# Fitting a minibinder along a strand of RhiA

A leucine near the N-terminus of RhiA, a protein from Propionispira, sat in the middle of the binding site. The starting design, a 69-residue minibinder, paired its single strand with the target strand carrying that leucine and gathered side chains from its strand and helices around it. Every structure and binding outcome here came from computation, and nothing was measured.

The target sequence, possibly one domain of the protein: MYILNATLSNTDSPVYSLTCKNSSSCDWTFYMYQKLLQQSDDVFSLAWLVSPYKMAPNSEIRFEWTEEYCFVWYDAKMTMLQPGNTFFTGGYESCSVNNENFTTFDLLNGVPKFSVPTNKGEAGSFTIQGGKMIPNRDFATGIGMSEIGTIVQAAFINTPQKYNPKIMYYVAVSNNDLEKGTILEQTIPQSIQVTFGENIYKLTAVLKEDNTWEIN

The starting design: GIELNIEMSEELADDPVIRDELRDFRRRLRRVDRRYRRARRRGENTDAIFEEGQRLLRRWLRRVERHLQ

In silico complex, binder last:
């Protein structure tokens, strides 16, 4: 006698939001980025959530996300991995720190792909194993949140890279047009860390007339 | 997100046809789940997307049933 029971259920993660208000006298692009608690110099943060246009004085925008991780890859052959460049071609694969924390990034018949993630990695971390067919530095790989890349580094053949997802959120402004996937400098002026406390999912960041920040 | 819960006897789990069909179903369900999570973040209704997942499950179960006849 065979036993087969299969069901689907859904579970919704909290939705985080940051309302950004421009109380300064200039038009700015508002954006969020992330950093890891310990982030080496060869690991880069990307512009993650970005206002669709420059925000005028006395205007506001709301960024919303869920804390759902993914592995990300980008083509770094045409777009060198250096601050100021913006990735165009890439992909992602959902992951979770508990069950789906390990993947391999490789070429399958010339096509960049992540393997289906497994729980093989060290508990509490994410691991991306560089595959045997990828040329060094041709791709950037890393992690993302809400299907948008956040933190990446150059991928190397047969080389594992581990991420401890202790995330720090930041909001910043730019006087230039900026796109998600733009590689950021290690130090960004006019930025501030945004910390969501226990059971806090909504915050407001105000850029004041003196170009300092207030978080409420 | 969309979570799949499966309980099946060893005879079914070791069957190569059932195993291959489950892999295909899981891959398709992951794509539906990505759309579900995206819609959820945007504040959109997710009922139709979840129903699409249910249809994939029913399709897999029918294929298993046909294989066992």
């Amino acid at each position: 006698m065979y036993i087969l029971n299969a069901t689907l259920s859904n579970t919704d993660s909290p939705v985080y939001s940051l309302t950004c208000k421009n109380s300064s006298s200039c038009d700015w692009t508002f954006y969020m980025y992330q950093k890891l608690l310990q982030q080496s110099d060869d690991v880069f943060s990307l512009a993650w959530l970005v206002s669709p246009y420059k925000m005028a004085p006395n205007s506001e925008i709301r960024f919303e996300w869920t804390e759902e991780y993914c592995f990300v890859w980008y083509d770094a052959k045409m777009t060198m991995l250096q601050p100021g460049n913006t990735f165009f071609t890439g992909g992602y694969e959902s992951c979770s720190v508990n069950n789906e924390n390990f993947t391999t990034f490789d070429l399958l018949n010339g096509v960049p792909k992540f393997s289906v993630p497994t729980n093989k990695g060290e508990a509490g971390s994410f691991t991306i194993q560089g595959g045997k067919m990828i040329p060094n530095r041709d791709f950037a790989t890393g992690i993302g949140m809400s299907e948008i890349g956040t933190i990446v580094q150059a991928a190397f053949i047969n080389t594992p890279q581990k991420y401890n997802p202790k995330i720090m959120y930041y909001v910043a402004v730019s006087n230039n047009d900026l796109e998600k996937g733009t590689i950021l400098e290690q130090t960004i002026p006019q930025s501030i860390q945004v910390t969501f406390g226990e059971n806090i999912y909504k915050l407001t960041a105000v850029l004041k007339e003196d170009n300092t920040w207030e978080i409420n | 997100g969309i979570e799949l819960n499966i309980e099946m006897s060893e005879e079914l789990a070791d069957d190569p046809v059932i195993r291959d069909e489950l892999r295909d179903f899981r891959r398709r369900l992951r794509r539906v789940d990505r759309r579900y999570r995206r819609a959820r973040r945007r504040g959109e209704n997710t009922d139709a997307i979840f129903e699409e997942g249910q249809r994939l499950l029913r399709r897999w179960l029918r294929r298993v049933e046909r294989h066992l006849q």

Each candidate was made from the best design so far and compared with it.

## The paired strand and its flanking helices

The first candidate combined I6H and E11A. Binder Ile6, on the strand, only grazed target Leu4, Asn5 and Ala6, while Glu11 in the binder's first helix rested against target Tyr2. The pair ranked worse and gave no reliable bound structure. A polar histidine may have suited the strand poorly, though losing the Tyr2 contact could also have mattered.

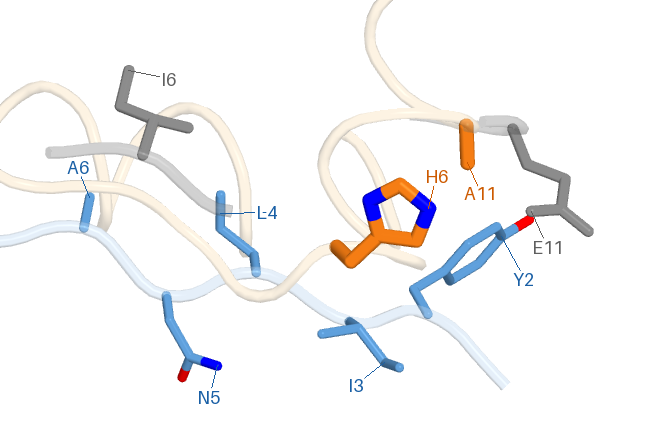
I6H and E11A overlaid on the earlier pose beside target Tyr2 through Ala6, with old side chains gray, new ones orange and target residues blue. The close-ups each come from a single predicted structure, whose polar contacts are dashed; the text goes by what most predictions agree on, which may be fewer bonds.

F50M replaced a phenylalanine in the third helix that lay across target Leu8, Ser9 and Asn10. Predicted affinity hardly moved, and Phe50 stayed. Methionine kept only the Asn10 contact, but perhaps supplied enough nonpolar bulk to stand in for the ring.

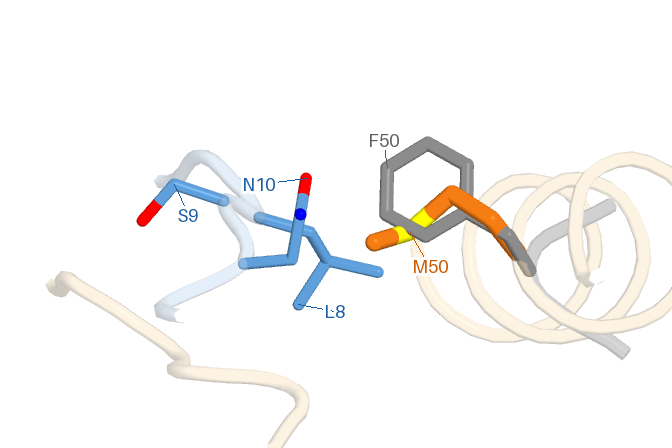
F50M beside target Leu8, Ser9 and Asn10.

Next, I6L changed the lightly engaged strand isoleucine, and R41A removed a second-helix arginine that touched target Trp65, Thr66 and Ser146 and formed salt bridges with Glu68 and Glu147. This candidate ranked better and became the best design so far. Binder Leu6 settled against target Ala6, Ala41 made no lasting contact, and binder Arg26 gained a salt bridge to target Glu100. Leucine's shape may have seated the strand better, but the comparison could not separate the substitutions.

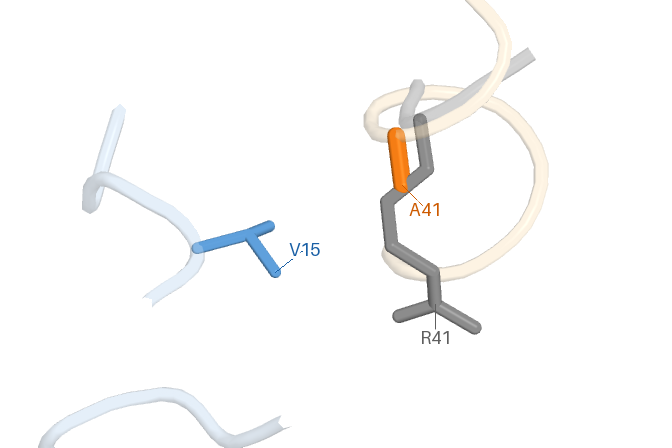
R41A near target Val15, with the old binder overlaid on the new pose.

## The nonpolar patch at target Leu4 and Leu8

L29R put arginine in place of a second-helix leucine that touched target Leu8. Predicted affinity decreased sharply. No dependable pose emerged, plausibly because a charged group is costly to bury among nonpolar side chains.

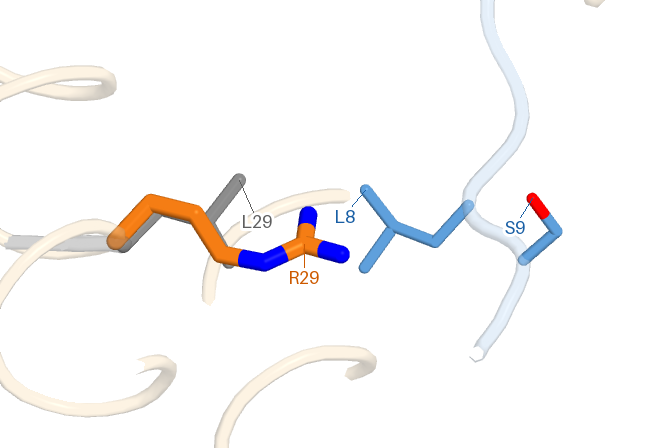
L29R overlaid on the earlier pose, with target Leu8 and Ser9.

L4E and L61E came together, replacing binder Leu4, which met target Leu8, and binder Leu61, which met target Leu4 from the third helix. The result was expected to be a far weaker binder and could not be placed with confidence. Either glutamate, or both, may have lost contact with water without finding a compensating partner.

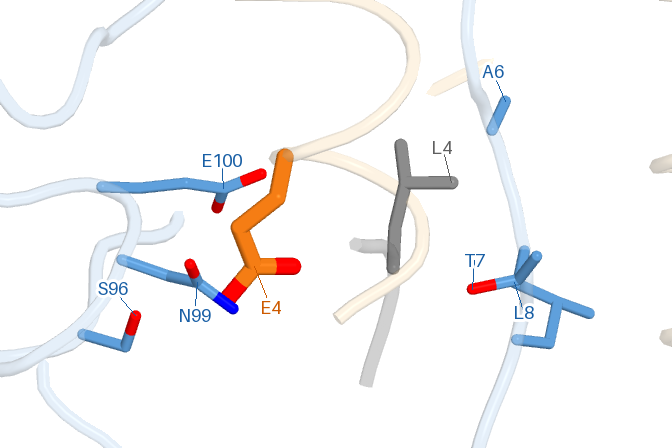
L4E overlaid on the earlier pose, among target residues including Leu8, Asn99 and Glu100.

## Polar contacts on the second helix and strand

Arg37, in the binder's second helix, leaned on target Thr66 before the substitution R37Q. The ranking was essentially unchanged, so arginine was retained. Glutamine found no steady partner and the binder shifted, losing salt bridges to target Glu100 and Glu147 while gaining a hydrogen bond to Asp12. This polar flank seemed to allow more than one arrangement.

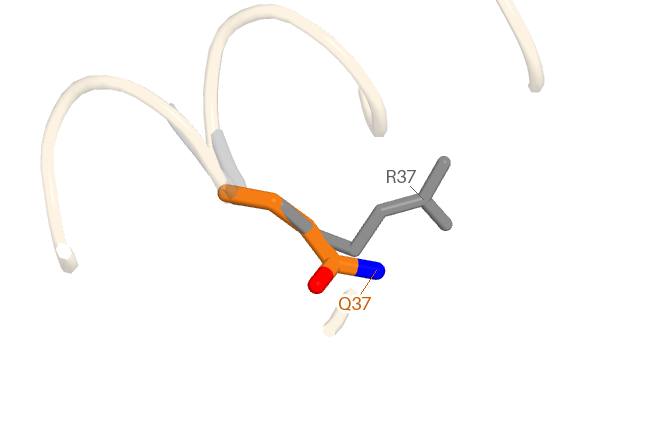
R37Q, with the old binder overlaid on the new pose.

Along the strand, E3K changed a glutamate whose backbone paired with target Ser9, and L6M changed the leucine against target Ala6. Together they ranked worse. Both contacts survived, so the contacts did not explain the decline.

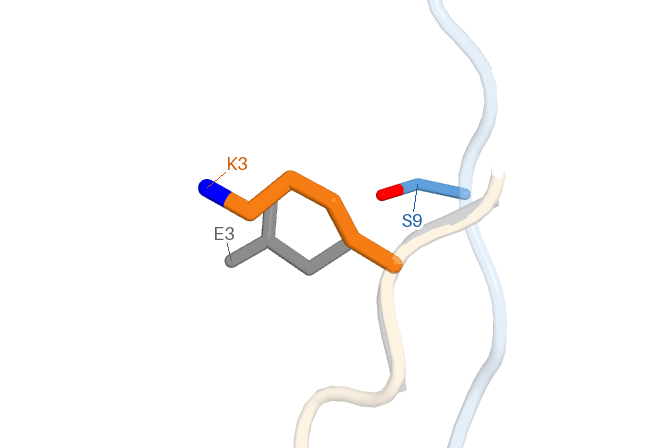
E3K beside target Ser9, with the old binder overlaid on the new pose.

R26N removed the second-helix arginine bridging to target Glu93 and Glu100, while V64P replaced a third-helix valine touching target Leu4. A large decrease in predicted affinity followed, with no trustworthy pose. Asparagine lacks arginine's charge and reach, and proline tends to break helices, so either could have been responsible.

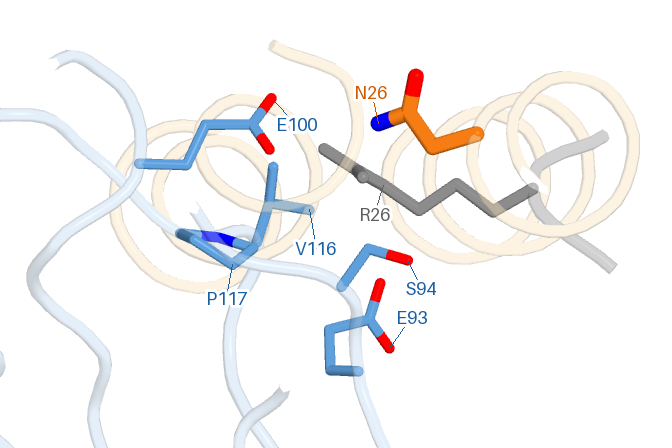
R26N overlaid on the earlier pose, with target Glu93, Ser94, Glu100, Val116 and Pro117.

Another candidate joined N5Y with L12G. Binder Asn5 paired with the backbone of target Thr7 and hydrogen-bonded to Thr7 and Ser9, while binder Leu12 covered target Tyr2 from the first helix. This design ranked worse, and its placement was uncertain. Tyrosine may have disrupted the polar contacts, or glycine may have loosened the helix and uncovered Tyr2.

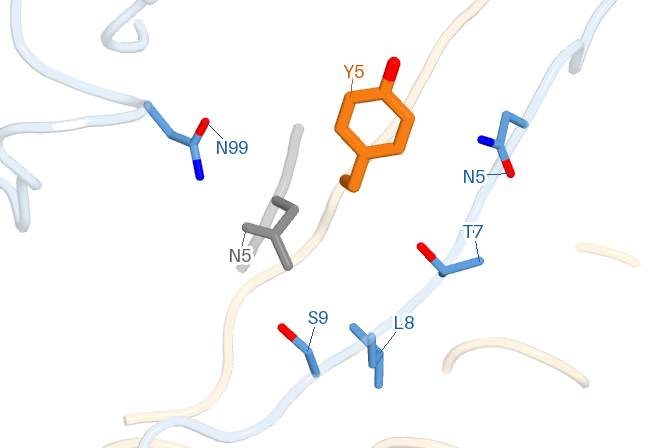
N5Y with target Asn5, Thr7, Leu8, Ser9 and Asn99.

## Along the third helix

F50Q exchanged the ring spanning target Leu8 to Asn10 for an amide, and L68W enlarged a leucine that only brushed target Tyr2. Predicted affinity decreased. Binder Trp68 did reach Tyr2, but Gln50 scarcely met target Asn10, and binder Gln54 lost its contact with target Leu8. Since methionine had been tolerated at position 50, polarity there was a reasonable suspect, although tryptophan could have contributed.

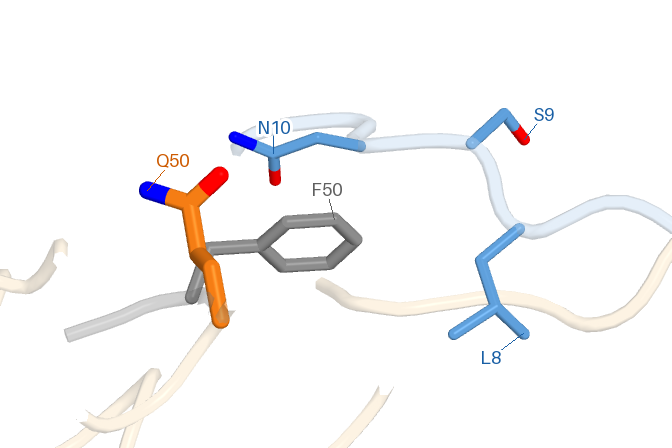
F50Q beside target Leu8, Ser9 and Asn10.

R19Q altered a second-helix arginine that skimmed target Leu108 and Val116, and L61K altered the leucine resting on target Leu4. The candidate was expected to be a stronger binder, and both substitutions were carried forward. Binder Gln19 remained peripheral, whereas Lys61 lay against target Ala6 and hydrogen-bonded to its backbone. Binder Glu3 also gained hydrogen bonds to target Ser96 and Asn99. Unlike the glutamate tried at position 61, lysine offers a long nonpolar stem ending in a hydrogen-bond donor. That may have helped, though its effect was never isolated.

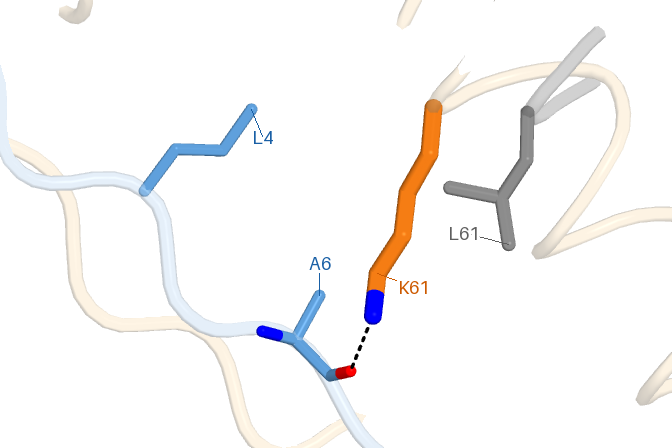
L61K with target Leu4 and Ala6.

## Around target Leu8 and out to the rim

I2V shortened a strand isoleucine touching target Leu8, and R40M removed the second helix's salt bridge to target Asp12. This combination ranked far worse. Valine barely reached Leu8, and methionine touched Asp12 without pairing with its charge. Either loss might account for the drop.

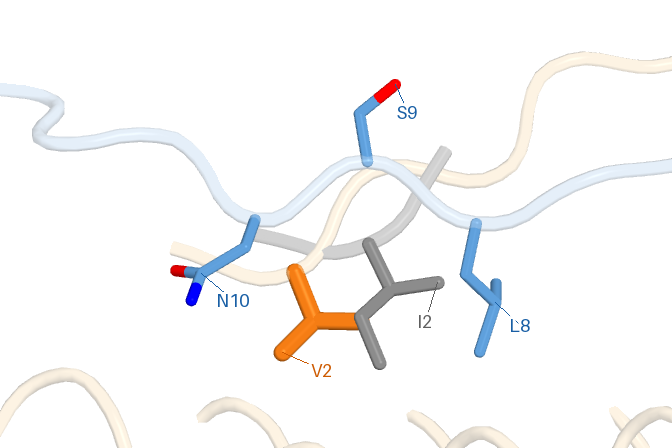
I2V beside target Leu8, Ser9 and Asn10.

L4M changed the binder leucine that contacted target Leu8 and hydrogen-bonded through its backbone to target Glu100. Predicted affinity increased, making this the best design so far. Methionine kept the same contacts, leaving the gain unexplained, though its flexible nonpolar chain may have fitted the space more comfortably.

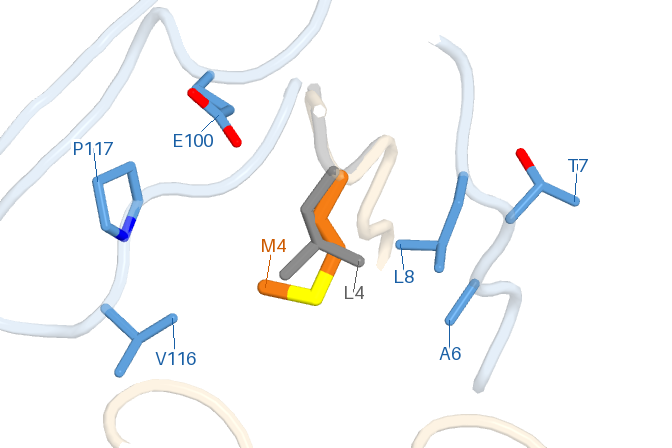
L4M among target residues including Leu8, Glu100, Val116 and Pro117.

In the first helix, A13E replaced an alanine with no consistent target contact. The candidate ranked better and was kept. The new glutamate formed a salt bridge with target Lys120, probably helping by adding a charge pair without sacrificing an existing contact.

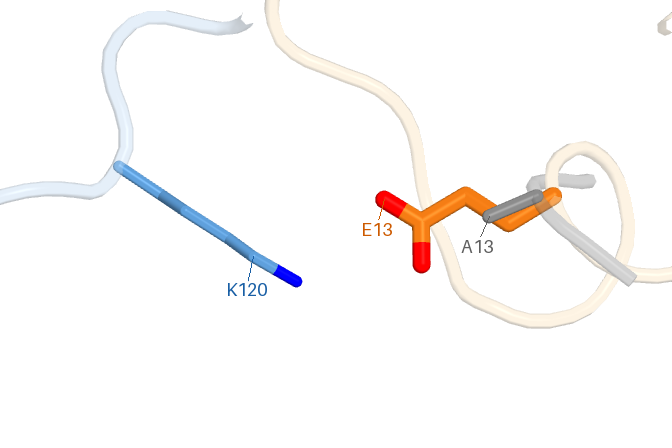
A13E with target Lys120.

A41R restored the original arginine where binder Ala41 had no steady partner. The ranking stayed about level, and alanine remained. Arginine recovered none of its starting contacts, suggesting that this position mattered little by then. That hinted, from a different background, that I6L had driven their earlier joint gain.

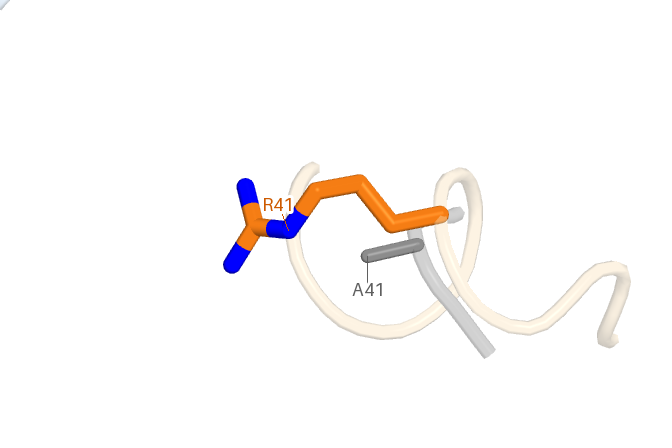
A41R on the binder.

I2Y placed an aromatic ring where binder Ile2 met target Leu8. The outcome was a much weaker predicted binder. Tyrosine lay against target Asn10 instead, and binder Phe50 lost its contacts with target Leu8, Ser9 and Asn10. The larger ring apparently crowded Phe50 away. Together with the valine candidate, this suggested a space closely matched to isoleucine.

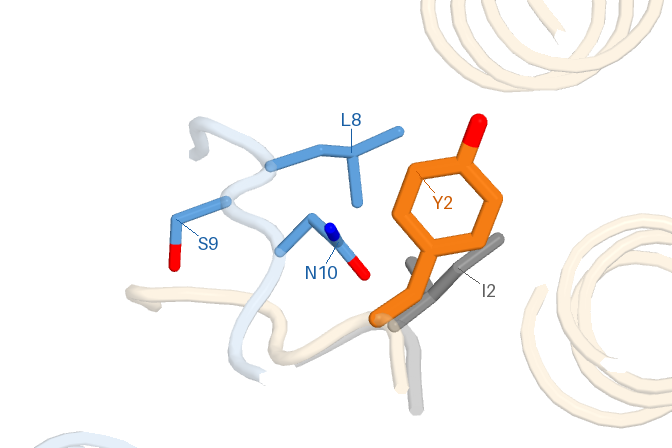
I2Y beside target Leu8, Ser9 and Asn10.

## The whole interface

The best design overall was the A13E candidate, which also carried L4M, I6L, R19Q, R41A and L61K. It ranked far better than the start, and its interface was confidently predicted.

Its sequence: GIEMNLEMSEELEDDPVIQDELRDFRRRLRRVDRRYRRARARGENTDAIFEEGQRLLRRWKRRVERHLQ

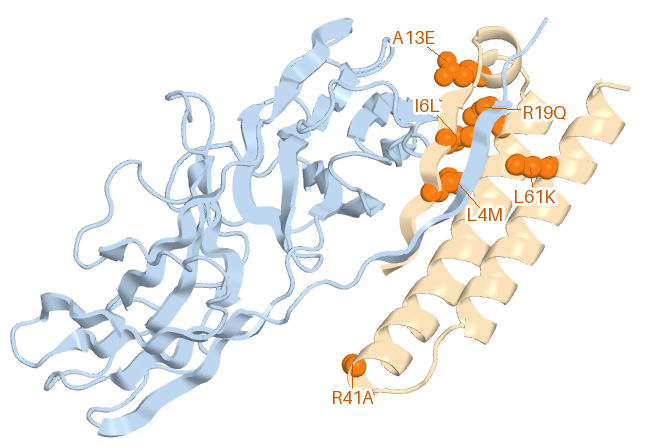
The final complex, with the target pale blue, the binder pale orange and side chains that differ from the start as orange spheres.

The predictions favored a binder strand paired backbone to backbone along target Ile3 to Thr11, with nonpolar side chains enclosing target Leu8. On the binder, that meant isoleucine at 2, methionine at 4, leucine at 29 and 57, and phenylalanine at 50, where methionine was tolerated. Leucine appeared to suit position 6, and binder Met8, Leu12, Trp60 and Val64 covered the patch at target Tyr2 and Leu4.

Around that core, the favored design matched polar groups to partners: binder Glu13 with target Lys120, Arg26 with target Glu93 and Glu100, Arg40 with target Asp12, and Lys61 with the backbone of target Ala6. Of these, only Glu13 was tested alone. The arginines at binder positions 37 and 41 appeared dispensable.

The predictions argued most directly against arginine at 29 and a bulky ring at 2. With less certainty, because the substitutions came in pairs, they also disfavored glutamates in the nonpolar patch, a polar residue at 50, and proline or glycine in the contacting helices.